# Designing a minibinder against coiled-coil-helix-coiled-coil-helix domain-containing protein 7

The target is coiled-coil-helix-coiled-coil-helix domain-containing protein 7, from Pancrustacea.

Target sequence: MPRNQNAEQDNPCLKEQELSFKCLNKNNFDRDKCEIYFANYNNCKEFWNKVKTERRAKGIAPYLPPLEERDGIKAEYMKGKPQQS

Starting binder: SKEKKALQQKYVGIGQRIFAVVKAEAIAAGKDLEDPAVQQELAKKTISALRRVMRAAGVSKAMRKEIVKRMLYYLEVFLGGNFNEEDFPDN

Folding the sequences together gives this model.
């Protein structure tokens, strides 16, 4: 089955979402057993919300970066990640 | 227990089917599923309908609470939102 291309364009955390669903389905929707997957999904959402907020503040549309830019943006964040709590 | 898990699975499944209808109606109405207010609306509609089904089936209040909690986790993952059980009281 081909992937839904619109889903990936609209949801930068689609993989993390799918992993969270898979865990919930396997574990009778018990979040405590799926904590790592929920944490990864939440971290992904938080990252892209920060990116969208920064682009919105600078007037850079589209606020959610296009698919082809996302890997580069993630890579730059990981290299320059500040050491603060 | 196995009986509790089976009941929870049954009604979470029913909740998912209810949500599919609620979501389809919101999309047809042109609502933005990324809008937190829309997300709260969809969750409230879904939980309300699910509770009606569970009450009609005689599901105890304690079990309805457990099923709703699980359904809210599903909705959080689907919608990308955060839902506090306190916002969905069982009346």
């Amino acid at each position: 089955m081909p992937r839904n291309q619109n889903a990936e364009q609209d949801n930068p955390c689609l993989k993390e979402q799918e992993l969270s669903f898979k865990c919930l389905n396997k574990n009778n929707f018990d979040r405590d057993k799926c904590e790592i997957y929920f944490a990864n999904y939440n971290n992904c959402k938080e990252f892209w919300n920060k990116v969208k907020t920064e682009r919105r503040a600078k007037g850079i549309a589209p606020y959610l970066p296009p698919l082809e830019e996302r890997d580069g943006i993630k890579a730059e964040y990981m290299k320059g990640k500040p050491q603060q709590s | 227990s196995k009986e509790k898990k089976a009941l929870q699975q049954k009604y979470v499944g029913i909740g998912q089917r209810i949500f599919a209808v609620v979501k389809a109606e919101a999309i047809a109405a042109g609502k933005d599923l990324e809008d937190p207010a829309v997300q709260q609306e969809l969750a409230k509609k879904t939980i309300s309908a699910l509770r009606r089904v569970m009450r009609a089936a005689g599901v105890s209040k304690a079990m309805r609470k457990e099923i709703v909690k699980r359904m809210l986790y599903y909705l959080e993952v689907f919608l990308g939102g955060n839902f506090n059980e306190e916002d969905f009281p069982d009346n």

All structures here are computed, and every effect on binding is a prediction that no experiment has checked.

## The aromatic surface around target Phe21 and Phe29

Candidate 1. What does F78A do in binder helix 3, where Phe78 rests against target Phe21 and its backbone hydrogen-bonds to target Gln17?

Result: It ranks higher than the start and becomes the running best. Ala78 still meets Phe21 but loses the hydrogen bond, while binder Glu34 gains a salt bridge to target Lys52. The smaller side chain may let the binder settle more comfortably.

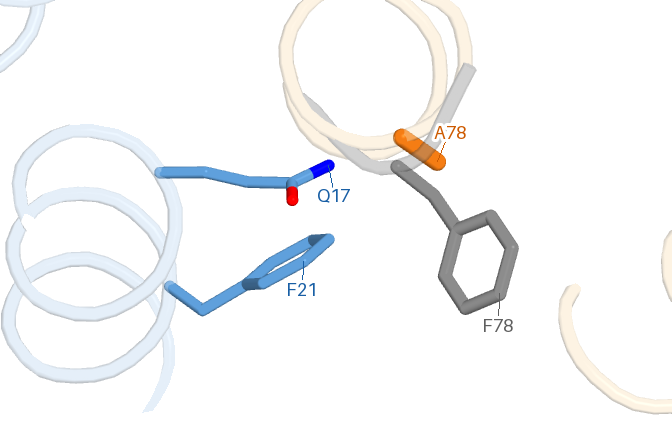
F78A beside target Gln17 and Phe21, with the old side chain gray, the new one orange and target residues blue. Each close-up shows one of several predicted models, with close polar atoms joined by dashes; the description keeps to bonds found in a majority of the models.

Candidate 2. Gln8, in binder helix 1, hydrogen-bonds to target Asn28, and binder Ala78 touches target Phe21. How does Q8E/A78L fare?

Result: It falls far behind in the prediction, with no reliable placement on the target. The new charge, the added bulk or both could be responsible.

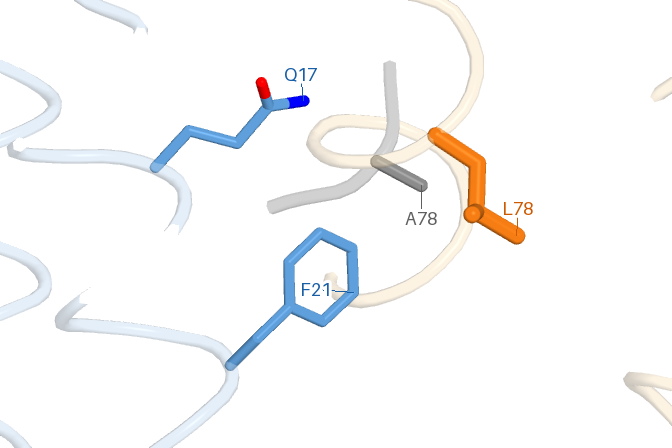
A78L with target Gln17 and Phe21.

Candidate 3. Binder Val77 nestles among target Gln17, Ser20, Phe21, Phe38 and Tyr41, and the backbone of binder loop residue Gly80 hydrogen-bonds to target Lys45. What follows from V77F/G80Y?

Result: Predicted binding is much weaker, and the arrangement of the complex is uncertain. A ring may overfill the valine's site, or the loop may need glycine's flexibility.

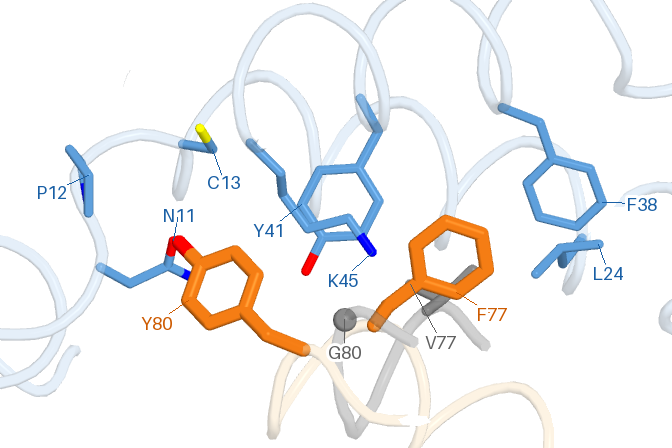
V77F/G80Y with target Asn11, Pro12, Cys13, Leu24, Phe38, Tyr41 and Lys45.

Candidate 4. Val12, in binder helix 1, lies against target Phe29. What happens with V12F?

Result: The candidate ranks far lower and has no dependable docking position. A compact side chain probably fits beside this target loop where a second ring cannot.

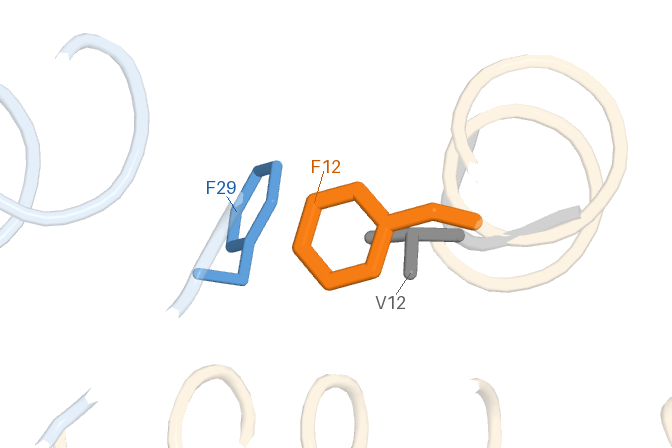
V12F, overlaid on the earlier design's pose, with target Phe29.

## The target loop at Asn28

Candidate 5. Binder Lys5 only grazes target Asn28, while binder Arg70 hydrogen-bonds to that residue's backbone and leans on target Phe29. What does K5I/R70K change?

Result: It is predicted to bind more tightly, and both mutations join F78A in the running best. Ile5 and Lys70 make the same contacts as their predecessors, so the contacts do not explain the gain, and neither mutation can take sole credit.

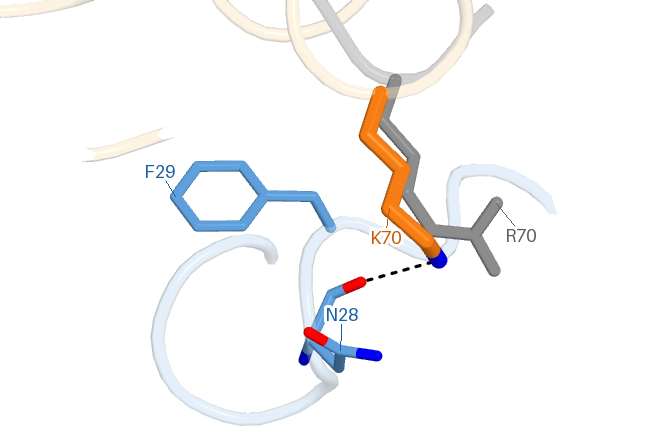
R70K with target Asn28 and Phe29.

Candidate 6. Binder Gln8 and Lys70 both hydrogen-bond to target Asn28, and Lys70 also touches target Phe29. Where does Q8M/K70R rank?

Result: It ranks far below the running best. Arg70 keeps the lysine's contacts, but Met8 hardly reaches Asn28. Losing close contact there plausibly hurts, although the return to arginine may contribute.

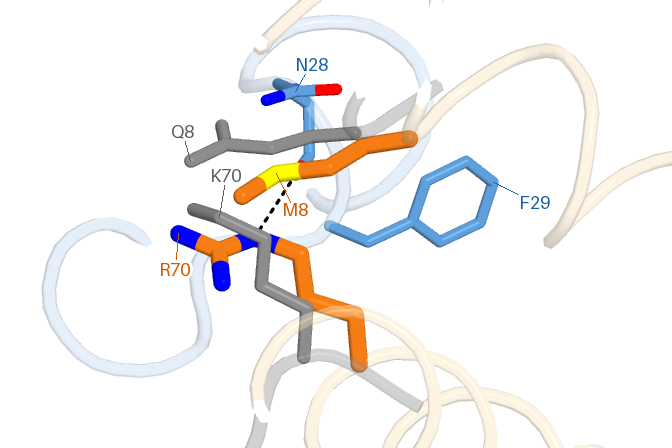
Q8M/K70R with target Asn28 and Phe29.

Candidate 7. Gln9, in binder helix 1, makes only glancing contact with target Asn28. What is the effect of Q9T?

Result: The candidate is predicted to bind more weakly. Thr9 brushes Asn28 just as lightly, so the contacts offer no explanation. Threonine's lower preference for helices is one possible cause.

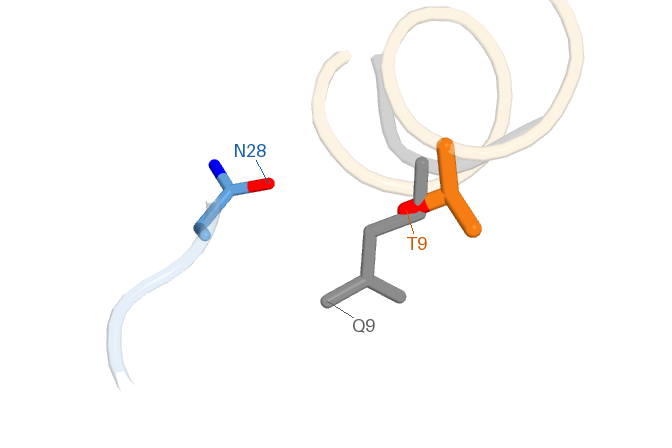
Q9T with target Asn28.

## The hydrophobic patch from target Phe29 to Tyr41

Candidate 8. Binder Val12 covers target Phe29, and binder Val77 sits against the rings of target Phe21, Phe38 and Tyr41. How does V12E/V77D compare?

Result: It comes out far behind in the prediction, without a convincing bound arrangement. Burying carboxylates against aromatic rings likely costs them their contact with water for little return, though either mutation might dominate.

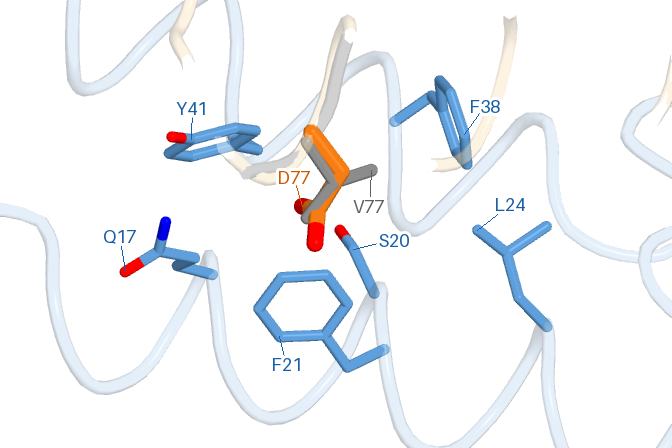
V77D, overlaid on the earlier design's pose, with target Gln17, Ser20, Phe21, Leu24, Phe38 and Tyr41.

Candidate 9. Binder Tyr73 rests on target Arg31, a helical turn from where binder Val77 meets the target's aromatic cluster. What comes of Y73D/V77Y?

Result: Much weaker binding is predicted, and the binder cannot be placed with confidence. As in candidate 3, a ring at position 77 may be too large, but both candidates carry a second mutation that could be to blame.

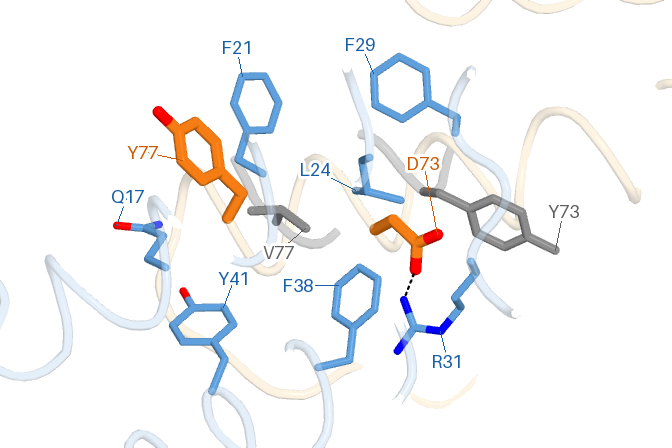
Y73D/V77Y with target Gln17, Phe21, Leu24, Phe29, Arg31, Phe38 and Tyr41.

Candidate 10. Gln16, in binder helix 1, skims target Asn25 and Phe29. What does Q16I do?

Result: The ranking is about the same, and the mutation is not kept. Ile16 now presses against Phe29, while binder Tyr74 loses its contact with that ring. One hydrophobic contact seems to replace another.

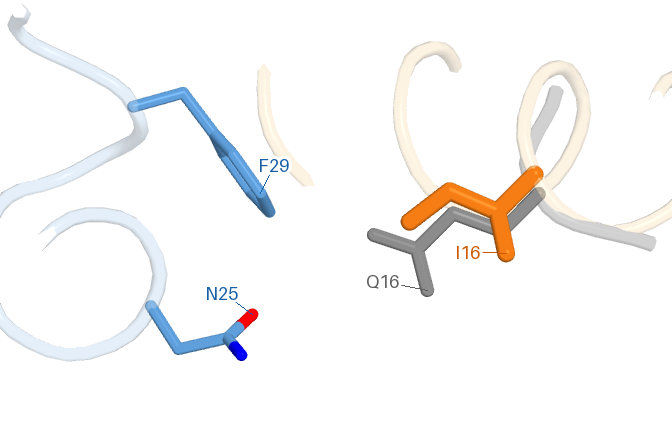
Q16I with target Asn25 and Phe29.

Candidate 11. With binder Tyr73 on target Arg31, and binder Val77 in the aromatic cluster making backbone hydrogen bonds to target Gln17 and Tyr41, how does Y73A/V77L fare?

Result: It comes out roughly level in the prediction, so the running best stays. Ala73 keeps contact with Arg31, both new residues reach target Leu24, and binder Glu76 meets target Phe38. Leu77 stays in the cluster but loses the hydrogen bond to Tyr41. Binder Glu34 and Ala78 also part from target Lys52 and Phe21, respectively, so gains and losses may cancel.

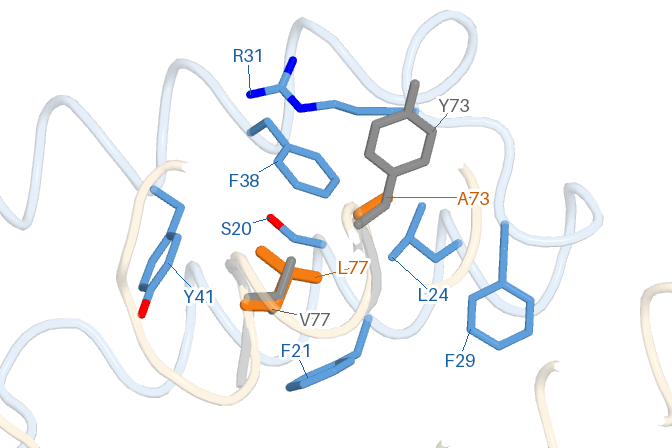
Y73A/V77L with target Ser20, Phe21, Leu24, Phe29, Arg31, Phe38 and Tyr41.

## The polar edges at target Asn28, Arg31 and Lys45

Candidate 12. What happens when Q8K replaces the binder glutamine that hydrogen-bonds to target Asn28?

Result: The candidate ranks lower. Lys8 finds no stable partner on the target, suggesting that this long, charged side chain turns toward solvent and leaves Asn28 less well covered.

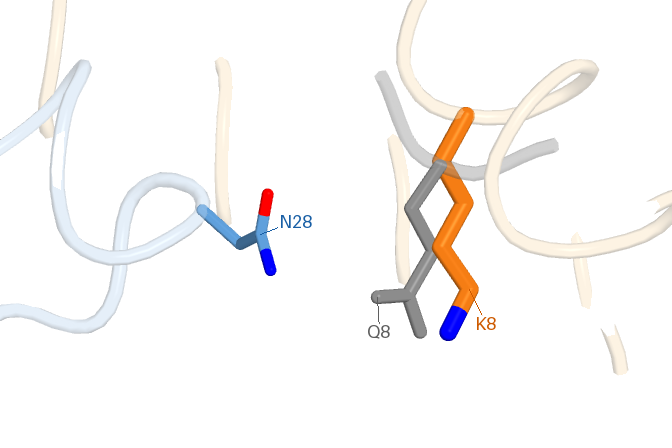
Q8K with target Asn28.

Candidate 13. Binder Tyr73 contacts target Arg31, and binder loop residue Gly81 just brushes target Lys45. Where does Y73A/G81A land?

Result: It comes out ahead in the prediction and becomes the running best. Ala73 touches target Leu24 as well as Arg31, while Ala81 remains at the fringe of Lys45. Binder Glu76 gains contact with target Phe38, and binder Asn82 hydrogen-bonds to target Asn42. Removing the ring may let helix 3 sit closer, and alanine may steady the loop. Y73A brings no net gain alongside V77L, however, and neither mutation is tested alone.

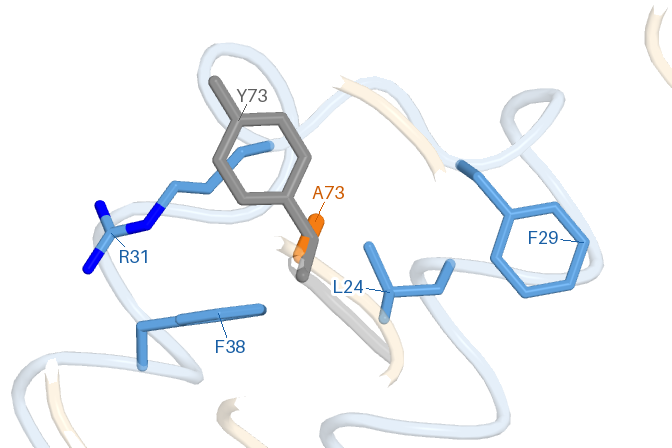
Y73A with target Leu24, Phe29, Arg31 and Phe38.

Candidate 14. Binder Gln8 still hydrogen-bonds to target Asn28. How does Q8T compare?

Result: Predicted binding is essentially unchanged, and Gln8 stays. Thr8 gives up the hydrogen bond but lies against Asn28, as binder Ile5 now does too. Close packing can apparently stand in for the polar contact.

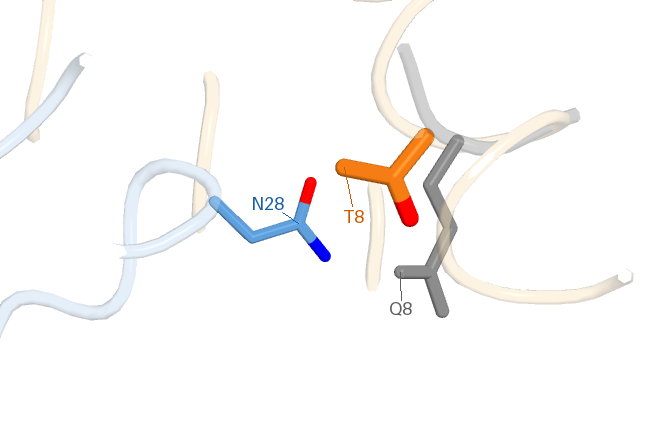
Q8T with target Asn28.

## Binder helix 3 against target Phe21

Candidate 15. Binder Val77 touches target Gln17, Ser20, Phe21 and Phe38, with backbone hydrogen bonds to target Gln17 and Tyr41. What does V77I change?

Result: It ranks about level and is not carried forward. Ile77 preserves those contacts and adds packing against Tyr41, while binder Ala73 loses touch with target Leu24. The site seems to accept an extra carbon without rewarding it.

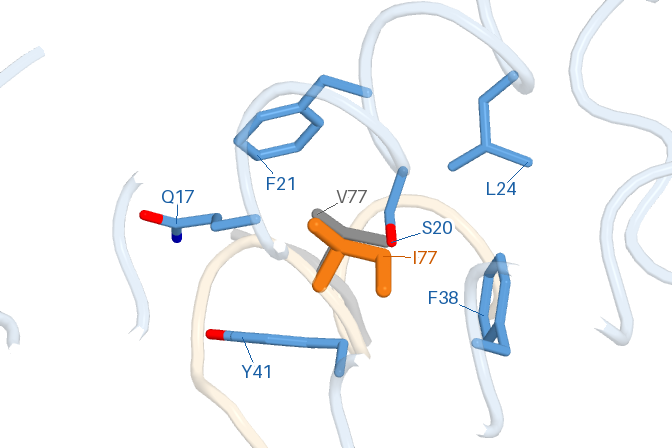
V77I with target Gln17, Ser20, Phe21, Leu24, Phe38 and Tyr41.

Candidate 16. Binder Tyr74 spans target Phe21 and Phe29, and binder Ala81 grazes target Lys45. What is the effect of Y74F/A81E?

Result: The prediction is close to a tie, leaving the running best in place. Phe74 touches both rings, which suggests that the hydroxyl is dispensable. Glu81 forms no salt bridge with Lys45, and binder Asn82 loses its hydrogen bond to target Asn42.

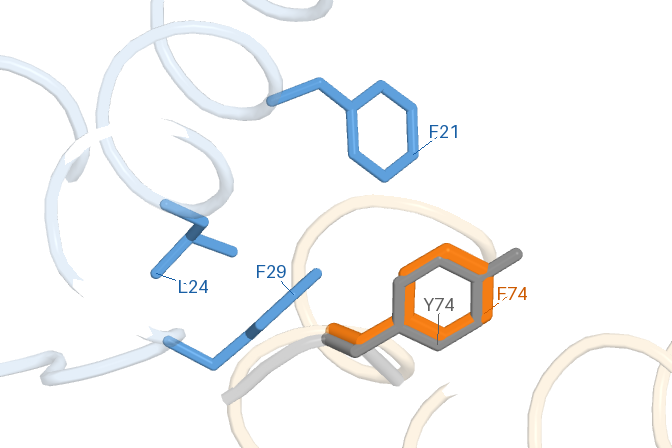
Y74F with target Phe21, Leu24 and Phe29.

## The whole interface

The best design overall is candidate 13, which carries K5I/R70K/Y73A/F78A/G81A and ranks far higher than the start.

Its sequence: SKEKIALQQKYVGIGQRIFAVVKAEAIAAGKDLEDPAVQQELAKKTISALRRVMRAAGVSKAMRKEIVKKMLAYLEVALGANFNEEDFPDN

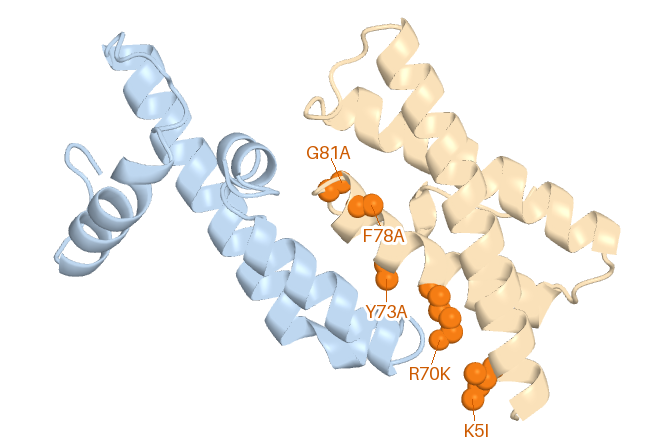
The whole final complex, with the target pale blue, the binder pale orange and side chains that differ from the start as orange spheres.

The predictions favor a binder whose helix 3 lays modest hydrophobic side chains against the target's aromatic cluster. Binder position 77 is central and suits valine or isoleucine, with leucine tolerated alongside Y73A. Alanine is preferred over phenylalanine at 78, and alanines at 73 and 81 are favored as a pair. At 74, either tyrosine or phenylalanine covers target Phe21 and Phe29.

At the target loop, the predictions favor compact binder Val12 against target Phe29, and a residue at binder position 8, glutamine or threonine, that stays close to target Asn28. Binder Lys70, favored together with Ile5, contacts both of these target residues. Around the edge of the modeled complex, binder Glu76 forms a salt bridge with target Arg31, the backbone of binder Gly80 hydrogen-bonds to target Lys45, and binder Asn82 to target Asn42.

The predictions argue against phenylalanine at binder position 12, lysine at 8 and threonine at 9. Rings at 77 and acidic residues at 12 or 77 also look unfavorable, though that evidence comes only from paired mutations.